Designing a helical minibinder for an Amnibacterium protein

How can a helical binder fit a surface where greasy and charged side chains lie close together? The target, a putative oligomerization/nucleic acid binding protein from Amnibacterium (possibly one domain of it), offers a nonpolar patch of P61, I64, V79, L80 and A82. Nearby, the acids E31, E58 and E84 share the surface with the basic R29, so a charge attracted by one neighbor may be repelled by another.

Target sequence: MVSVQRHLAVLRSALQPGETERLWIRAERSERSHAGALLLTDRRLLFSGLGFVSQSQEAWPLTIVSGVRVTPAGLELQVLGAPEAFIGKPKDLERFAALLPTTAATDASVADELERLVRLRDSGALSPAEFEGAKRRLLE

Starting binder, 81 residues: MTLSEQVRRLIREGDELIAEIEREGGLSPEIEAEVTAVIHAAIEIYFDNEDDPAAQRALRRIYRELRRLMRKYRAARARAA

Here is the predicted structure of the unmutated complex.
Amino acid sequence: MVSVQRHLAVLRSALQPGETERLWIRAERSERSHAGALLLTDRRLLFSGLGFVSQSQEAWPLTIVSGVRVTPAGLELQVLGAPEAFIGKPKDLERFAALLPTTAATDASVADELERLVRLRDSGALSPAEFEGAKRRLLE
Amino acid sequence: MTLSEQVRRLIREGDELIAEIEREGGLSPEIEAEVTAVIHAAIEIYFDNEDDPAAQRALRRIYRELRRLMRKYRAARARAA
Repeated sequence: MVSVQRHLAVLRSALQPGETERLWIRAERSERSHAGALLLTDRRLLFSGLGFVSQSQEAWPLTIVSGVRVTPAGLELQVLGAPEAFIGKPKDLERFAALLPTTAATDASVADELERLVRLRDSGALSPAEFEGAKRRLLE
Repeated sequence: MTLSEQVRRLIREGDELIAEIEREGGLSPEIEAEVTAVIHAAIEIYFDNEDDPAAQRALRRIYRELRRLMRKYRAARARAA
């Protein structure tokens, strides 16, 4: 069976030029189908795992990741509005979630998040610099 | 090929996979690989269509439905093992 270290090596080899690793943890997808490594970079959330009959590899730009929270069942989030969840050690999941982007606690799509950022700027809740930074991250 | 043609092709592929999975009641390794390719492509072209909300809605629908089916049949496989 593929070790978690082999999964981590796969993820590290897939980093783009200039992309920096922030944190990784051992994790299993919540459908209990694939166990492996979850890696957070400055740009993306990456996963590599092995299940009974297949491998699972994901590369999600942080701009399409939303709804991040940790519950007793695990780390929950959404990708393009679809639920995703991971099982792992509670402390690892909490550390990971703390570094993931936090949006206004919604299940919003990229388009909905852009509208929200515009409203926050127009209301004064975001400075122009904060807005541009958040928009850039959302559209990467 | 245009971005609209790219999106339409991907949606057609996704809908065909959805129908096949539901017809067979399962997720063979071959179909799982095809589904994986479609959902990854949907992510990649999603940002190329920020000025076309209908295209983005269709890509989200395909992504969500295929992910739902993958989760369903992966969980069933794990329970049977």

The binder meets the target with its second and third helices and serves as the first running best. Nothing here is measured in a lab: every structure and every outcome comes from computational prediction.

Problem. Binder A54, in helix 3, makes no lasting contact with the target. What does A54E do?

Solution. Predicted binding is about the same, and the running best stands. The pose shifts and binder R67 meets target A82, but the glutamate finds no partner, which probably explains its indifference.

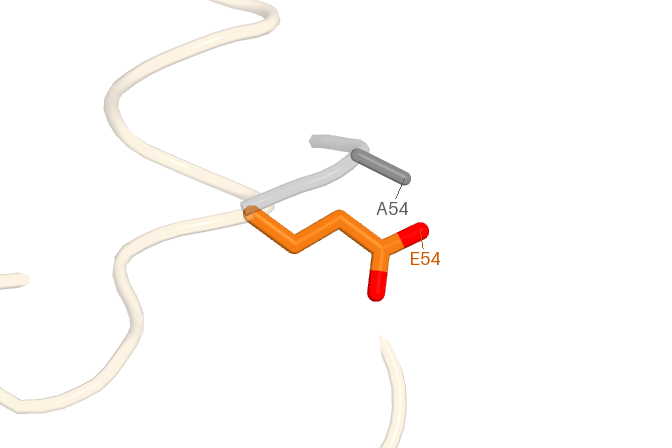
A54E, with no target residue near enough to draw; close-ups show old side chains in gray, new ones in orange and target residues in blue. The close-ups each come from a single predicted structure, whose polar contacts are dashed; the text counts only contacts that most of the models share.

Problem. Binder R71, in helix 3, lies against target E31 and P83 and hydrogen-bonds to the P83 backbone. How does R71H fare?

Solution. It is predicted to bind far better and becomes the running best. Histidine keeps the backbone bond and adds a hydrogen bond to target E84. Binder R67 trades its salt bridge to target E31 for one to E58 and reaches A82, while binder R74 loses its bridge to E31 and binder F47 leaves target T63. The compact polar ring may suit this strand, though the rearranged neighbors could matter too.

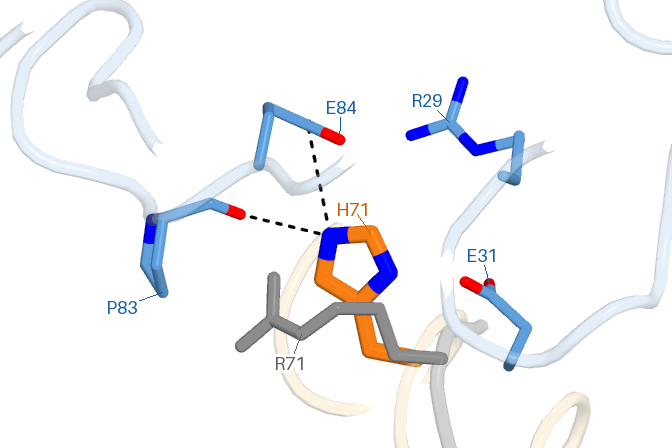
R71H beside target R29, E31, P83 and E84.

Problem. Binder E34, in helix 2, has no regular target partner, while H71 bonds to target P83 and E84. What follows from E34R/H71R?

Solution. The variant is predicted to bind far worse and is dropped. The model cannot place it reliably. Undoing the histidine could contribute, as could the charge reversal at 34, but the two effects cannot be separated.

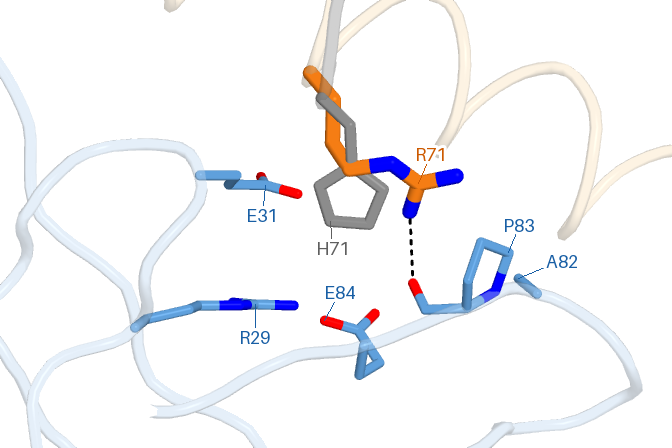
H71R near target R29, E31, P83 and E84.

Problem. Binder R67, in helix 3, forms salt bridges with target E58 and E84 and rests against A82, close to the like-charged R29. What happens with R67Y?

Solution. Predicted binding is much worse, so arginine stays. No dependable arrangement emerges. Tyrosine removes any repulsion from target R29 but cannot pair with the acids as a cation does, and that pairing probably counts for more.

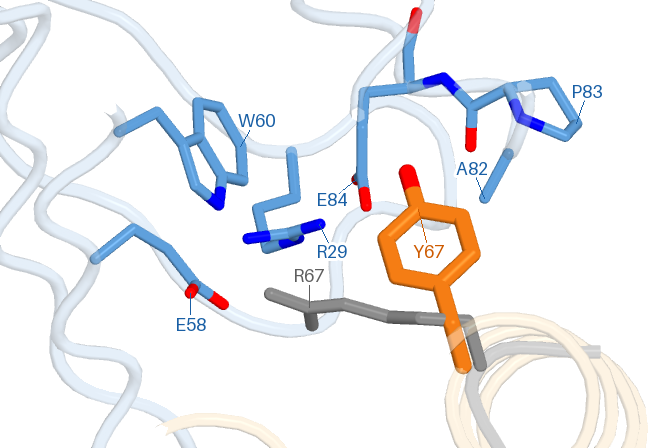
R67Y among target R29, E58, A82 and E84.

Problem. Binder E32, in helix 2, hydrogen-bonds to target S54. Binder R74, in helix 3, touches target H34 and sits near R29. What is the effect of E32K/R74L?

Solution. The pair is predicted to bind far worse and is discarded. Its placement is too uncertain to yield contacts, leaving open whether the reversed charge at 32 or the lost arginine is responsible.

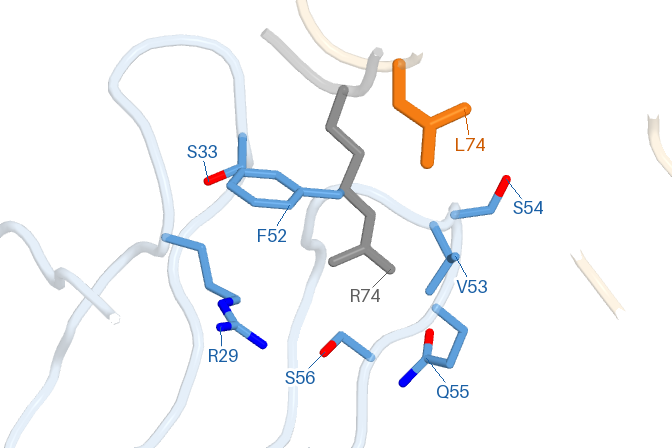
R74L with target R29, S33, F52, V53 and S54.

Problem. Binder Y63, in helix 3, covers target V79, L80 and A82, and R74 still touches target H34. How does Y63H/R74Y compare?

Solution. It is predicted to bind worse and is not kept. The binder adopts a different pose: H63 hydrogen-bonds to target E28, while Y74 bonds to target T71 and leans on A73. A smaller, more polar ring may hold the nonpolar patch poorly, although either mutation could drive the move.

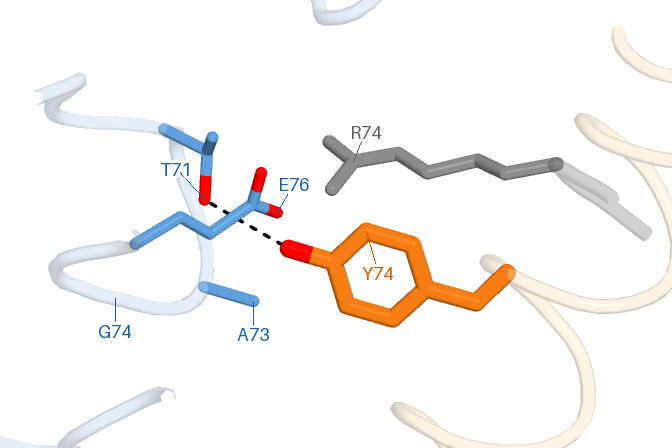
R74Y with target T71, A73, G74 and E76.

Problem. Binder F47, in helix 2, contacts target P61 and I64, and H71 bonds to target P83 and E84. What does F47L/H71R give?

Solution. This variant is predicted to bind better and becomes the running best. L47 touches only P61. R71 keeps the P83 backbone bond and lies against that proline, without the bond to E84, and binder R74 leaves target H34. Since histidine earlier outperformed arginine, the gain is surprising. Leucine may seat the helices in a way that suits arginine, but it is never tested alone.

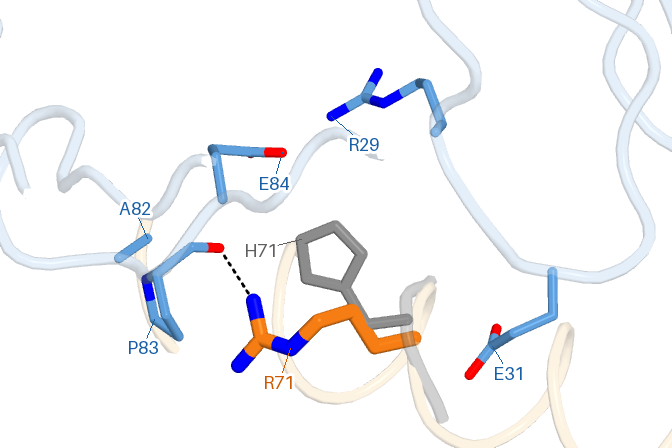
H71R alongside target E31, A82, P83 and E84.

Problem. Binder R67 still bridges to target E58 and E84 and touches A82. What comes of R67Q?

Solution. The prediction is for much worse binding, and the mutation is rejected. The pose shifts, and glutamine retains only the A82 contact. A flexible polar side chain is apparently insufficient, which points to arginine's charge and reach.

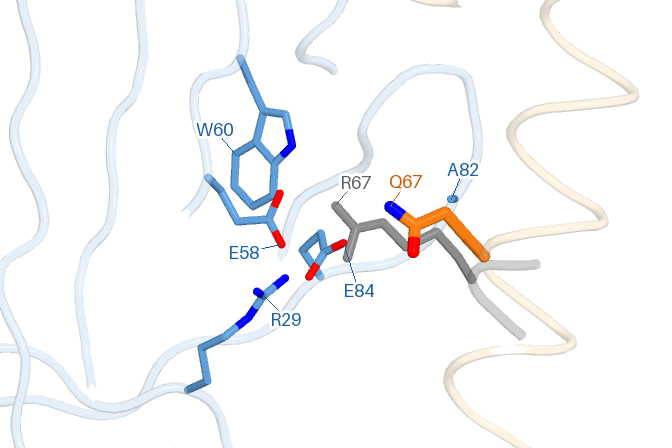
R67Q near target R29, E58, A82 and E84.

Problem. Binder R67 pairs with the target acids, and R71 holds target P83. How does R67F/R71V do?

Solution. It is predicted to bind far worse, leaving the running best unchanged. No trustworthy complex is found. These side chains can form neither the salt bridges nor the hydrogen bond to P83. The other changes at 67 suggest that losing this arginine could suffice, so valine's share is unknown.

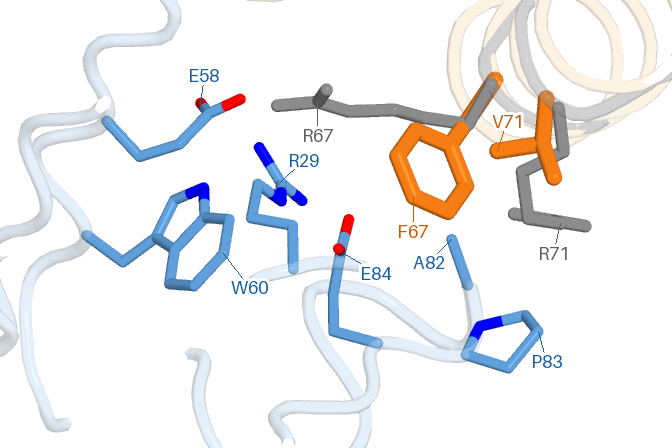
R67F/R71V with target R29, E58, P83 and E84.

Problem. Binder R64, in helix 3, lies along target G81 and A82. What does R64V change?

Solution. Predicted binding hardly moves, and R64 is retained. Valine keeps the A82 contact, while binder I43 loses touch with target P61. The arginine has no salt bridge here, so modest nonpolar contact may be all it supplies.

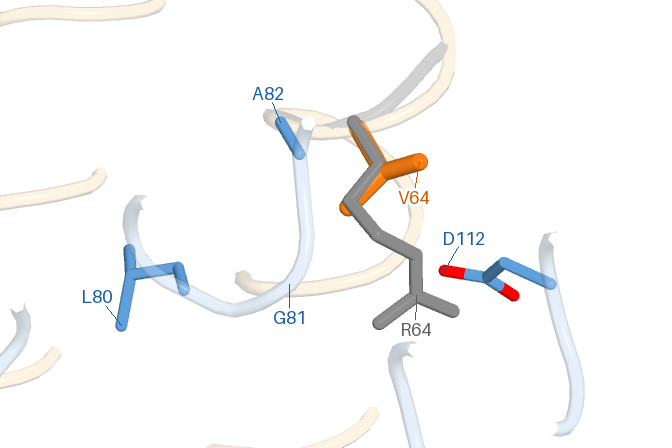
R64V beside target L80, G81 and A82.

Problem. Binder L47 touches target P61, R60 in helix 3 touches target L80, and Y63 spans target V79, L80 and A82. What results from L47Y/R60F/Y63L?

Solution. The combination is predicted to bind much worse and is set aside. The model gives it no reliable position. Redistributing bulk around the nonpolar patch may spoil the fit, but no single mutation can be blamed.

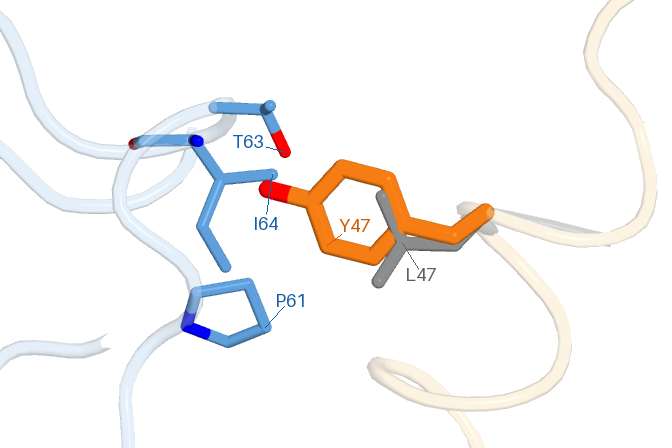
L47Y near target P61, T63 and I64.

Problem. Binder E32 now only grazes target V53. How does E32L fare?

Solution. It is predicted to bind about equally well and is not adopted. Leucine just brushes target S54, suggesting that this position is too peripheral for a greasy side chain to bury much surface.

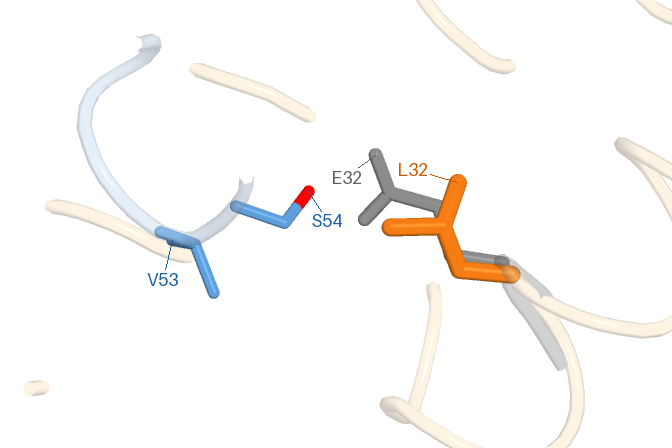
E32L next to target V53 and S54.

Problem. Binder E32 grazes target V53, and A81, the binder's last residue, touches target F52. What about E32N/A81G?

Solution. Predicted binding is essentially unchanged, so the running best stands. N32 settles against V53, and G81 has no lasting contact. Both contacts may be minor, or a small gain and loss may cancel.

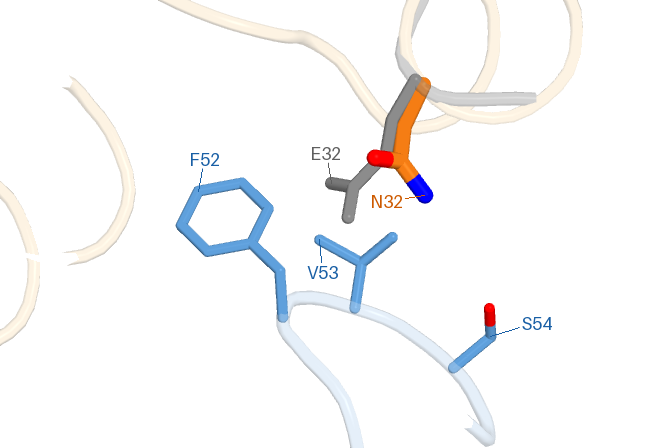
E32N with target F52, V53 and S54.

Problem. Binder Y46, in helix 2, rests against target I64 and L80. What does Y46K do?

Solution. It is predicted to bind far worse, and tyrosine stays. The binder can no longer be placed with confidence. Lysine probably fails because it replaces a broad ring with a narrow, charged side chain beside two hydrocarbon partners.

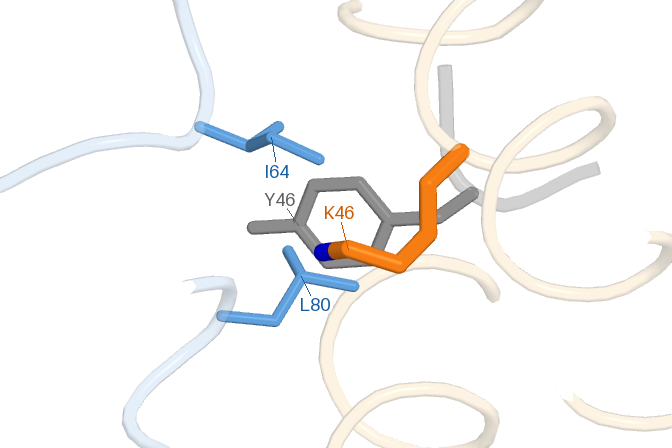
Y46K beside target I64 and L80.

Problem. Binder Y63 covers target V79, L80 and A82, while R67 bridges to target E58 and E84. What follows from Y63F/R67A?

Solution. Much worse binding is predicted, and neither mutation is kept. The complex is too uncertain to interpret. Alanine cannot make the salt bridges, but this pair says nothing separate about phenylalanine.

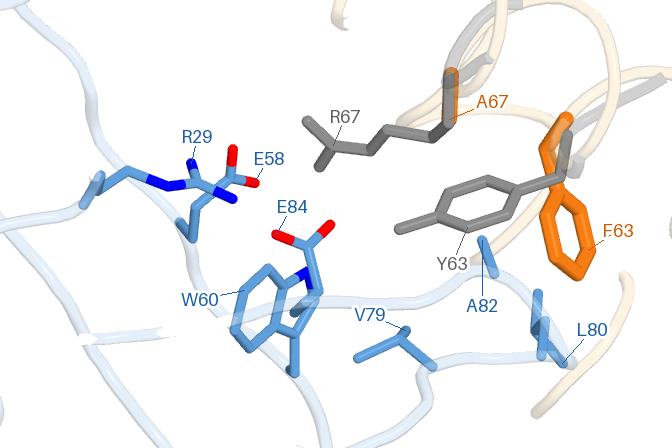
Y63F/R67A among target E58, V79, L80, A82 and E84.

Problem. With binder Y63 on that same patch, what does Y63F do alone?

Solution. It too is predicted to bind far worse and is dropped. Phenylalanine still touches target V79, L80 and A82, so the contacts do not explain the loss. The hydroxyl is the only difference and appears to matter, although no partner for it is identified.

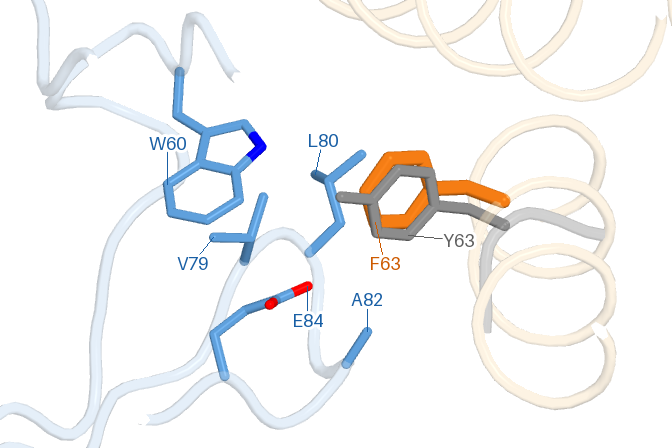
Y63F with target W60, V79, L80, A82 and E84.

Problem. Binder P29 and I39, in helix 2, have no persistent target contacts, and R60 lies against target L80. How does P29K/I39L/R60A compare?

Solution. The variant is predicted to bind better and becomes the running best. K29 skims target V53, L39 stays clear of the target, and A60 only brushes L80. Binder H40 gains a hydrogen bond to target E58, R67 switches its bridge from E58 to E31, and R74 meets E31, while I43 loses target P61. The gain may come indirectly from reseating the helices, and no one mutation can take the credit.

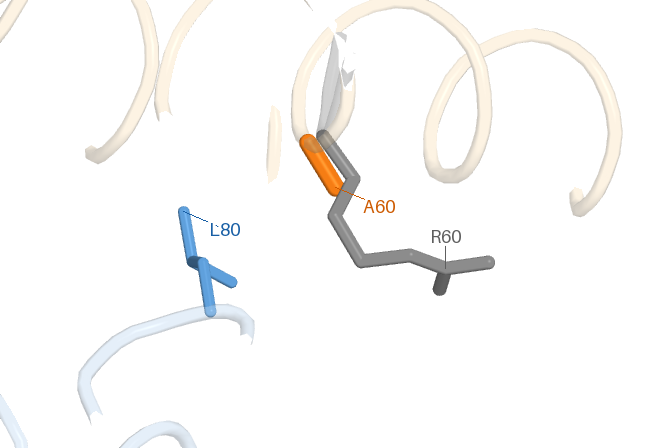
R60A beside target L80.

This last variant is the best overall and is predicted to bind far better than the start. It carries P29K, I39L, F47L and R60A, with position 71 back at arginine.

Final binder: MTLSEQVRRLIREGDELIAEIEREGGLSKEIEAEVTAVLHAAIEIYLDNEDDPAAQRALARIYRELRRLMRKYRAARARAA

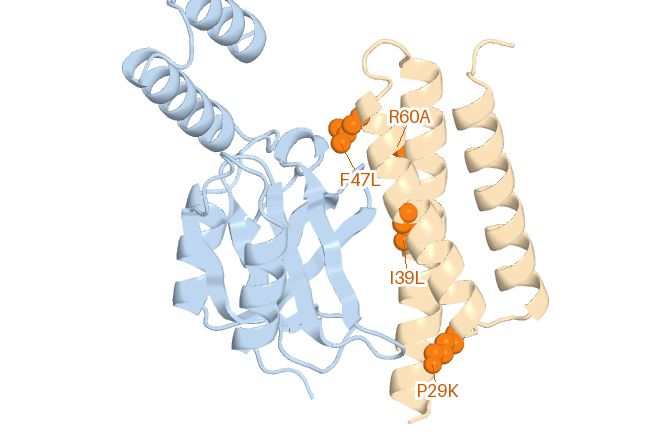
The final complex, with the target pale blue, the binder pale orange and side chains that differ from the start as orange spheres.

What does this target want? The predictions favor tyrosines at binder positions 46 and 63, the first against target I64 and L80, the second over V79, L80 and A82. Binder I43 and L47 extend this nonpolar face to target I64 and P61. On the polar side they favor arginine at 67, paired with target E84 and a neighboring acid despite the nearby R29. Position 71 suits a hydrogen-bond donor for the target P83 backbone, histidine or arginine depending on context. Binder H40 and R74 also engage target E58 and E31 in the final model, though neither is tested alone.

Binder positions 32, 54 and 64 tolerate the single mutations tried, and 60 can be small, at least with its accompanying mutations. The predictions argue against removing the charge at 67, putting lysine at 46, or replacing the tyrosine at 63, even with phenylalanine.